# Minibinder design against TFB5

The target is general transcription and DNA repair factor IIH subunit TFB5, from Chlamydomonadales.

Target sequence: MVSAKKGTLLRSDVPTKVYIVHLNSQYKAEGKKEFIIADLDERTLLINPAYLDEIRAALKKYSDELTFEPTEKQPGQQ

Starting binder: SPEDEIMLEIVADPLPSIKKQFADDPEIVRIVDDIREARRKGDRREAIRLAKKLLKRIGAKLGIEVSFLYIPN

Co-folded model of the target and the binder:
């Protein structure tokens, strides 16, 4: 990916921000480029906007899992 | 404008943390303080103007163009 030297100030609720920070840590662990430029407070991140679509997709997938009634087939079970 | 109001809301919450993280830049510190004062006075138009100035100053310091995004709950 080629950076355009842009940053987006992203505000969310606390649990969402925590998940996004976790996602960034997973990227780092996988050898992918990190997308958080600065962690400003509990609800605010400065991020690389090239990753916004991936972040939105991950958030939607995460949110869909939370609305699911308890079952044996929850995505966190391998 | 509705976008300006959203931008101000996004910028305003982390102002204390921004001031702390960018404490080495006196202009950022001053702009943060001025935004907080303008908001306290209810001068929304001035607060928006200053918030845009803050984003441009932060961008200049980091070598980036800064925009904003709010993710609703």
């Amino acid at each position: 990916m080629v950076s355009a030297k842009k940053g987006t100030l992203l505000r969310s609720d606390v649990p969402t921000k925590v998940y996004i920070v976790h996602l960034n840590s997973q990227y780092k662990a996988e050898g992918k480029k990190e997308f958080i430029i600065a962690d400003l407070d509990e609800r605010t991140l400065l991020i690389n906007p090239a990753y916004l679509d991936e972040i939105r997709a991950a958030l939607k997938k995460y949110s869909d899992e939370l609305t699911f009634e308890p079952t044996e087939k929850q995505p966190g079970q391998q | 404008s509705p976008e300006d109001e959203i931008m101000l809301e996004i910028v305003a919450d982390p102002l204390p943390s921004i001031k702390k993280q960018f404490a080495d830049d006196p202009e950022i510190v001053r702009i943060v303080d001025d935004i907080r004062e303008a908001r306290r006075k209810g001068d929304r138009r001035e607060a928006i103007r200053l918030a845009k100035k803050l984003l441009k100053r932060i961008g200049a310091k980091l070598g980036i163009e800064v925009s904003f995004l709010y993710i609703p709950n």

All structures here are predicted, and each mutation's effect comes from comparing computed assessments of the interface, not from measurement.

## The first helix and the strand pairing

The first candidate combines D13G and F68Y in the binder and is predicted to stabilize the complex greatly. Asp13, in the first helix, packed against the target's Arg11 and formed a salt bridge with it, whereas glycine only grazes Arg11 and Asp41. On the binder's strand, Tyr68 is as marginal to the target's Thr8 and Leu9 as phenylalanine was, but neighboring Leu69 gains packing on target Leu10. The salt bridge appears dispensable, though neither mutation can be credited alone. This becomes the working design.

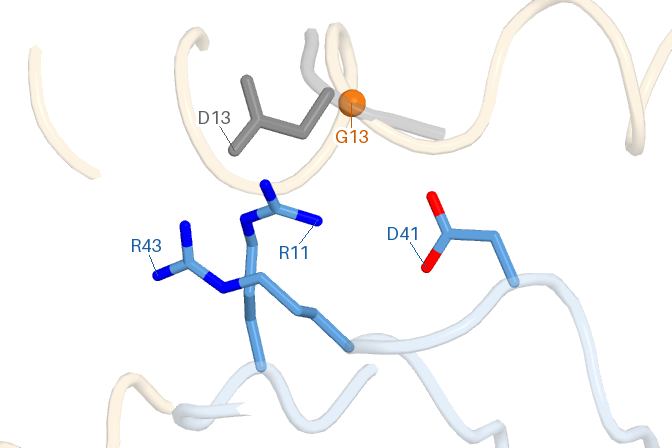
D13G beside target Arg11, Asp41 and Arg43, with the old side chain in gray, the new one in orange and target residues in blue. The close-ups each come from a single predicted structure, whose polar contacts are dashed; the text goes by what most predictions agree on, which may be fewer bonds.

With I64V, in the loop before the binder's strand, computed binding goes down. Valine still packs on the target's Lys5 and Lys6 and adds Gly7, but it no longer reaches Leu46. Binder Leu69 also loses target Leu10. Isoleucine's extra carbon probably helps anchor this end of the strand, and it stays.

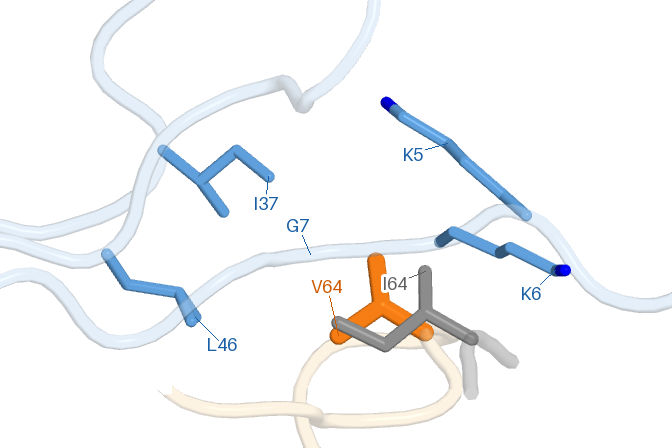
I64V with target Lys5, Lys6, Gly7, Ile37 and Leu46.

A candidate carrying Y68F and L69I ranks lower than the working design. Binder position 68 remains peripheral. Ile69 keeps the backbone hydrogen bonds to the target's Leu9 and Arg11 and the packing on Leu10, but trades Leu52 for Thr8, while binder Ile18 picks up target Leu40. Branching nearer the backbone may leave isoleucine short of the target's helix, although the loss of the tyrosine hydroxyl could also matter.

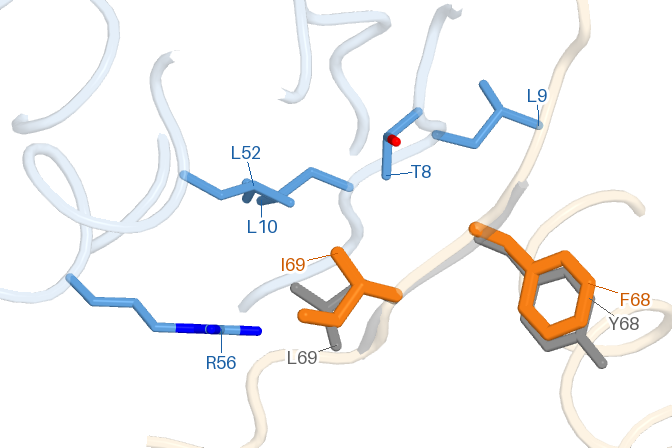
L69I and Y68F near target Thr8, Leu9, Leu10, Leu52 and Arg56.

G13D together with L69A is predicted to bind much worse. The binder's Asp13 restores the salt bridge to target Arg11, and Ala69 retains the backbone pairing. However, a methyl group cannot reproduce leucine's packing on target Leu10 and Leu52, and binder Pro14 loses target Asp41. Lost hydrophobic contact is a plausible cause, but the returning aspartate may contribute.

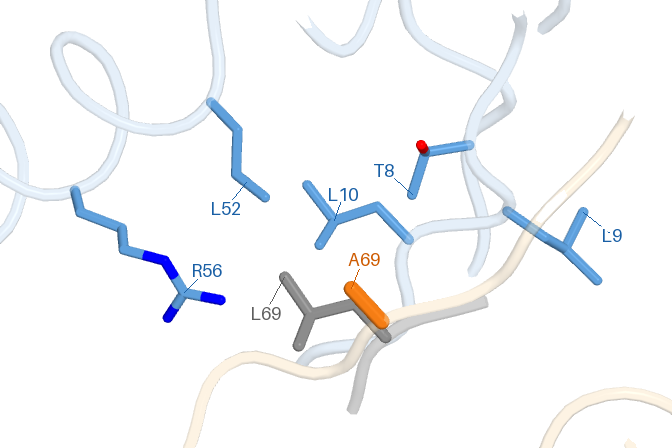
L69A with target Thr8, Leu9, Leu10, Leu52 and Arg56.

## Side chains facing the target's strands

I10F, in the binder's first helix, strongly destabilizes the modelled complex. Isoleucine packed on both Leu9 and Arg11 of the target, and phenylalanine keeps only Leu9. Further along, binder Pro14 loses target Asp41 and Thr44, and binder Gln21 loses its hydrogen bond to the target's Asp39 backbone. New packing of binder Glu65 on target Lys6 and binder Tyr68 on target Arg11 does not compensate. The bulky ring seems to unseat the helix.

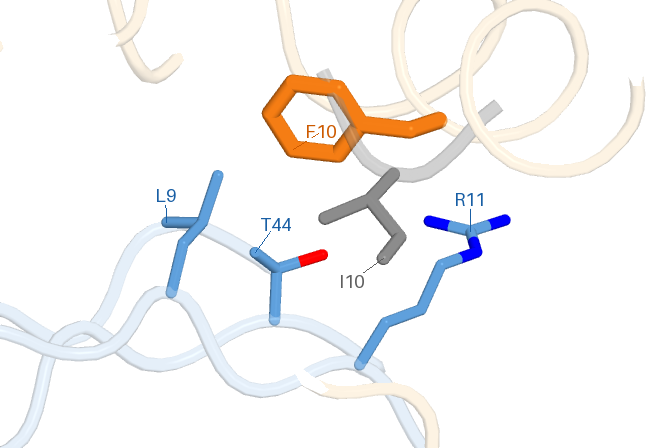
I10F next to target Leu9, Arg11 and Thr44.

By the model, the P14Q candidate is far less likely to bind. The binder's proline rested against target Asp41 and Thr44. With glutamine, the model cannot place the binder reliably, so there are no new contacts to compare. Proline's compact ring may fit this spot, or its restricted backbone may shape the helix, in a way that a long, flexible side chain cannot.

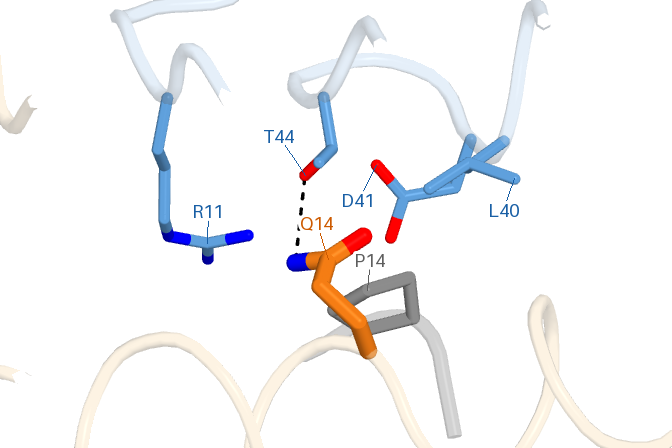
P14Q among target Arg11, Leu40, Asp41 and Thr44.

Pairing I18E with V66I sends computed binding sharply down. Binder position 18 makes no consistent target contact with either side chain. On the strand, Ile66 packs on target Leu46, which valine only brushed, and binder Leu69 adds target Thr8. Meanwhile, the helix loses Pro14's packing on target Asp41 and Thr44 and Ser17's hydrogen bond to the target's Leu40 backbone. Either the new charge or the added bulk could be shifting it.

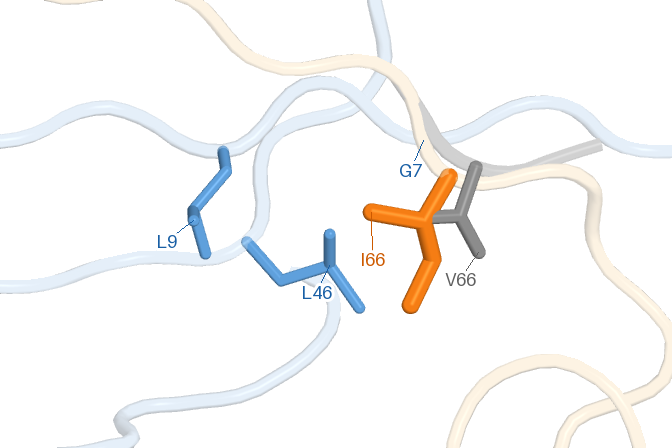
V66I with target Gly7, Leu9 and Leu46.

The candidate with I10L and Y70E ranks far lower. The binder's Leu10 keeps target Arg11 but loses target Leu9. Tyr70 also lay against that arginine, and glutamate finds no stable partner despite its complementary charge. Binder Leu69 comes off target Leu10 and Leu52, while binder Ser17 and Ile64 gain target Asp41 and Ile37, respectively. Arg11 may be better served by a broad packing surface than by a nearby acid, though the two mutations are not separated.

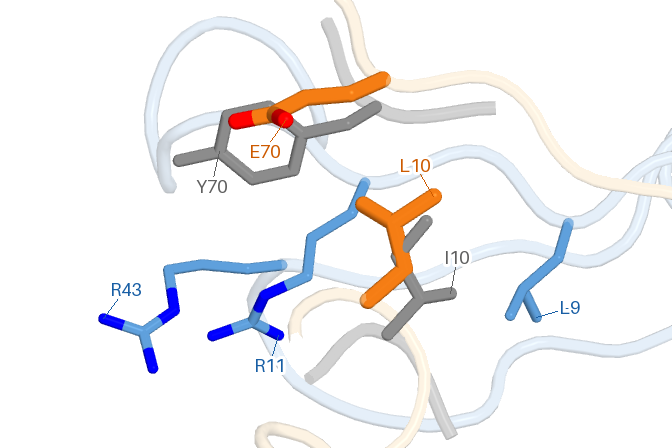
I10L and Y70E around target Leu9, Arg11 and Arg43.

V11T plus S17F, both in the first helix, is predicted to bind far worse. The binder's Val11 made only glancing contact with target Leu9, while its Ser17 hydrogen-bonded to the backbone of target Leu40. The mutant has no dependable docked arrangement. A phenyl ring may be too large so close to the target's backbone, but the more polar threonine could also disturb the binder.

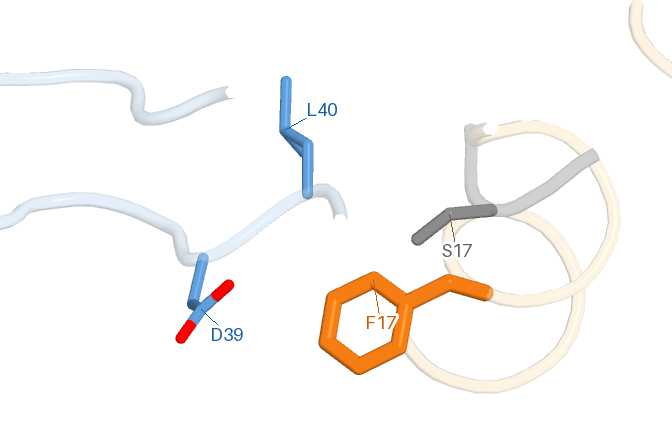
S17F beside target Asp39 and Leu40.

## Around the target's Arg11

E9L leaves computed binding essentially unchanged. Glutamate and leucine at this position in the binder's first helix both barely reach target Arg11, which suggests that neither charge nor hydrophobicity counts for much here. The working design keeps Glu9.

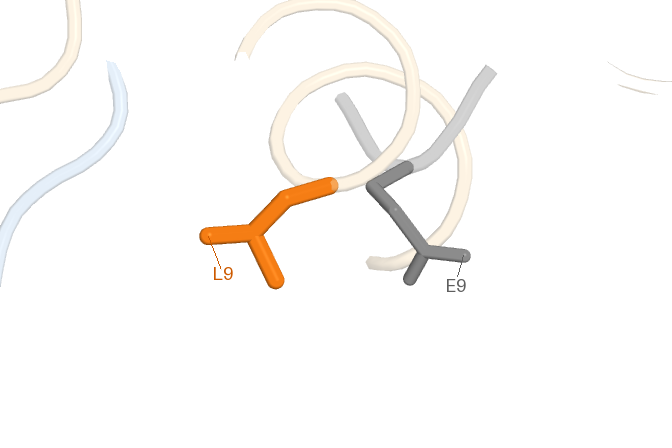
E9L, with no target residue near enough to be drawn.

L69D and Y70S together are predicted to destabilize the complex severely. The binder's Asp69 preserves the backbone pairing and forms a salt bridge with target Arg56, but gives up packing on target Leu10 and Leu52. Ser70 only skims the target's Leu10, Arg11 and Arg56, whereas tyrosine packed on Arg11. The ion pair apparently cannot repay the loss of both large side chains. Like isoleucine and alanine, aspartate at position 69 fails to pack on target Leu52.

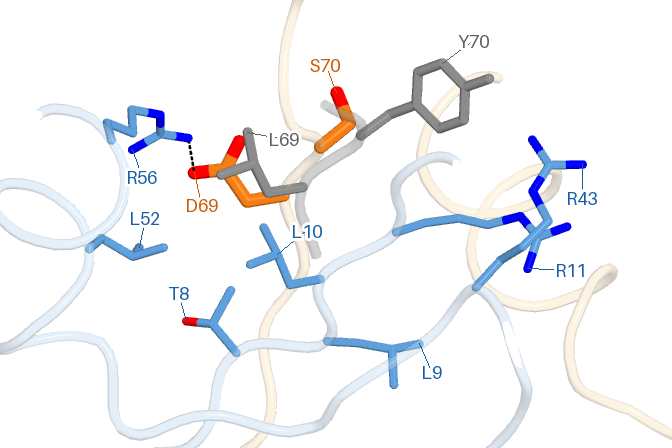
L69D and Y70S with target residues including Leu10, Arg11, Leu52 and Arg56.

The combination of G13Q and L55K is much less likely to bind, according to the model. The binder's Gly13 sat at the edge of target Arg11 and Asp41, and Leu55, in its third helix, grazed target Leu9. No trustworthy complex emerges, so contacts cannot explain the result. Glutamine might crowd the interface, or lysine might upset the binder's hydrophobic packing.

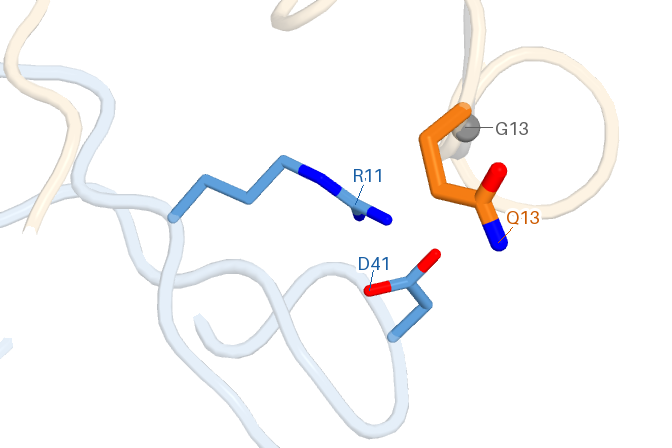
G13Q near target Arg11 and Asp41.

With P14I and N73S, the candidate ranks far below the working design. The mutations replace the binder's Pro14, which packs on target Asp41 and Thr44, and its terminal Asn73, which packs on target Asp13. The binder's placement is again uncertain. Since P14Q alone had the same effect, losing proline is the likelier cause, and a hydrophobic replacement does not appear to be enough.

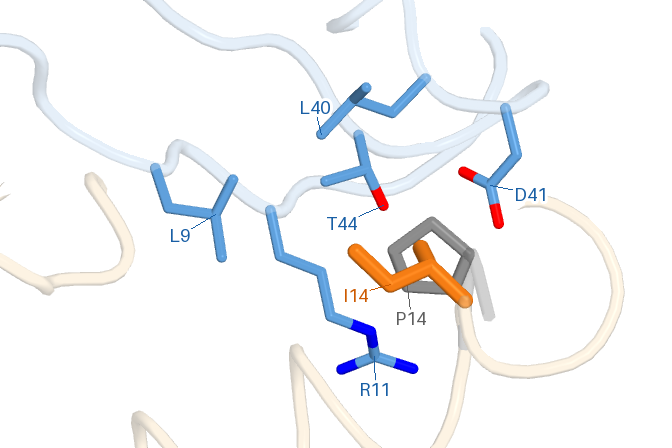
P14I with target Leu9, Arg11, Leu40, Asp41 and Thr44.

## Along the target's Ile37 to Leu46 stretch

E9Q with S17G is predicted to bind better. The binder's Gln9 stays on the fringe of target Arg11. Gly17 gives up serine's hydrogen bond to the target's Leu40 backbone, and binder Ile18 now packs on that leucine. Binder Gln21 gains packing on target Ala38 and loses its hydrogen bond to the target's Asp39 backbone. Removing the side chain at 17 may let the helix settle against Leu40, consistent with the poor showing of phenylalanine there, although E9Q may share the credit. Both mutations enter the working design.

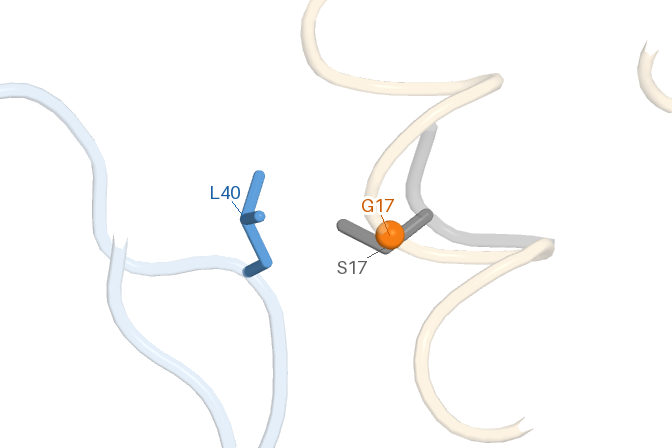
S17G next to target Leu40.

Computed binding goes up with Q21N, further along the same helix. The binder's glutamine packed on target Ala38 and Leu40, and the shorter asparagine keeps only Leu40. The smaller amide may fit more comfortably, but the contacts themselves do not account for the gain. Asn21 is carried forward.

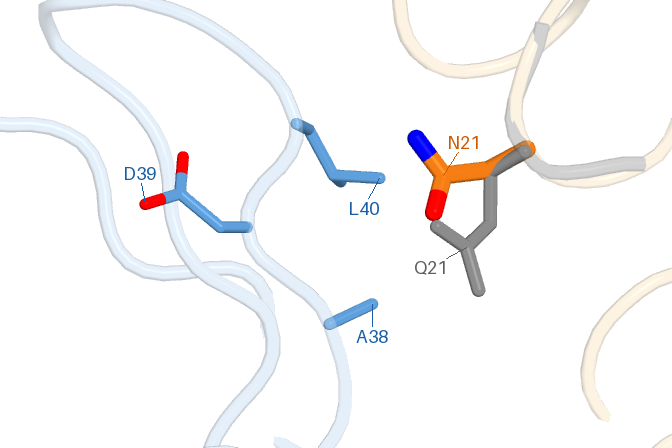
Q21N with target Ala38, Asp39 and Leu40.

L62E, in the binder's third helix, is predicted to destabilize the complex heavily. Leucine lightly touched the target's Ile37 and Leu46, and glutamate retains only a faint contact with Ile37. Elsewhere, binder Tyr70 loses a hydrogen bond to target Arg43. A charge beside these nonpolar residues is probably costly to shield from water, and it may also disturb the binder's own fold. Leu62 stays.

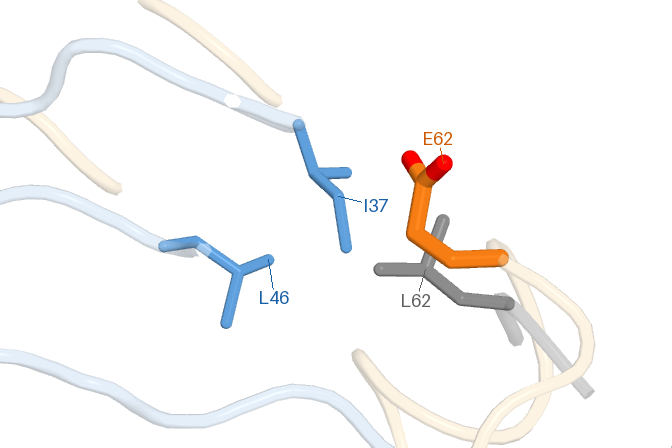
L62E beside target Ile37 and Leu46.

## The resulting complex

The best design overall carries E9Q, D13G, S17G, Q21N and F68Y. It ranks far higher than the starting binder, and its interface is predicted with confidence.

Final binder: SPEDEIMLQIVAGPLPGIKKNFADDPEIVRIVDDIREARRKGDRREAIRLAKKLLKRIGAKLGIEVSYLYIPN

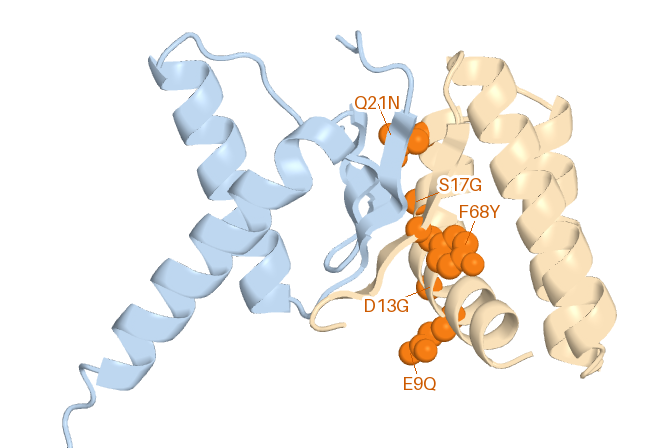
The whole final complex, with the target in pale blue, the binder in pale orange and side chains that differ from the start as orange spheres.

## What TFB5 wants from a binder

The predictions favor a strand that pairs with the target's backbone from Lys5 to Arg11, here through binder Glu65, Ser67, Leu69 and Ile71. Side-chain packing appears to secure that pairing. Binder position 69 suits a leucine that reaches target Leu10 and Leu52, and position 64 prefers isoleucine to valine against target Lys5 and Lys6. Binder Ile71 also packs on target Leu10, while Tyr70 lies along target Arg11 and hydrogen-bonds to Arg43.

On the first helix, the model favors Ile10 against the target's Leu9 and Arg11, Pro14 against its Thr44, and Ile18 and Asn21 against its Leu40. Glycines at binder positions 13 and 17 belong to the best design, though each arrived with a second mutation. Position 9 seems tolerant.

The predictions argue against aromatic bulk at binder position 10 and probably 17, against replacing Pro14, and against an acid at position 62. They also discourage trading nonpolar packing for charge pairs with the target's Arg11 or Arg56.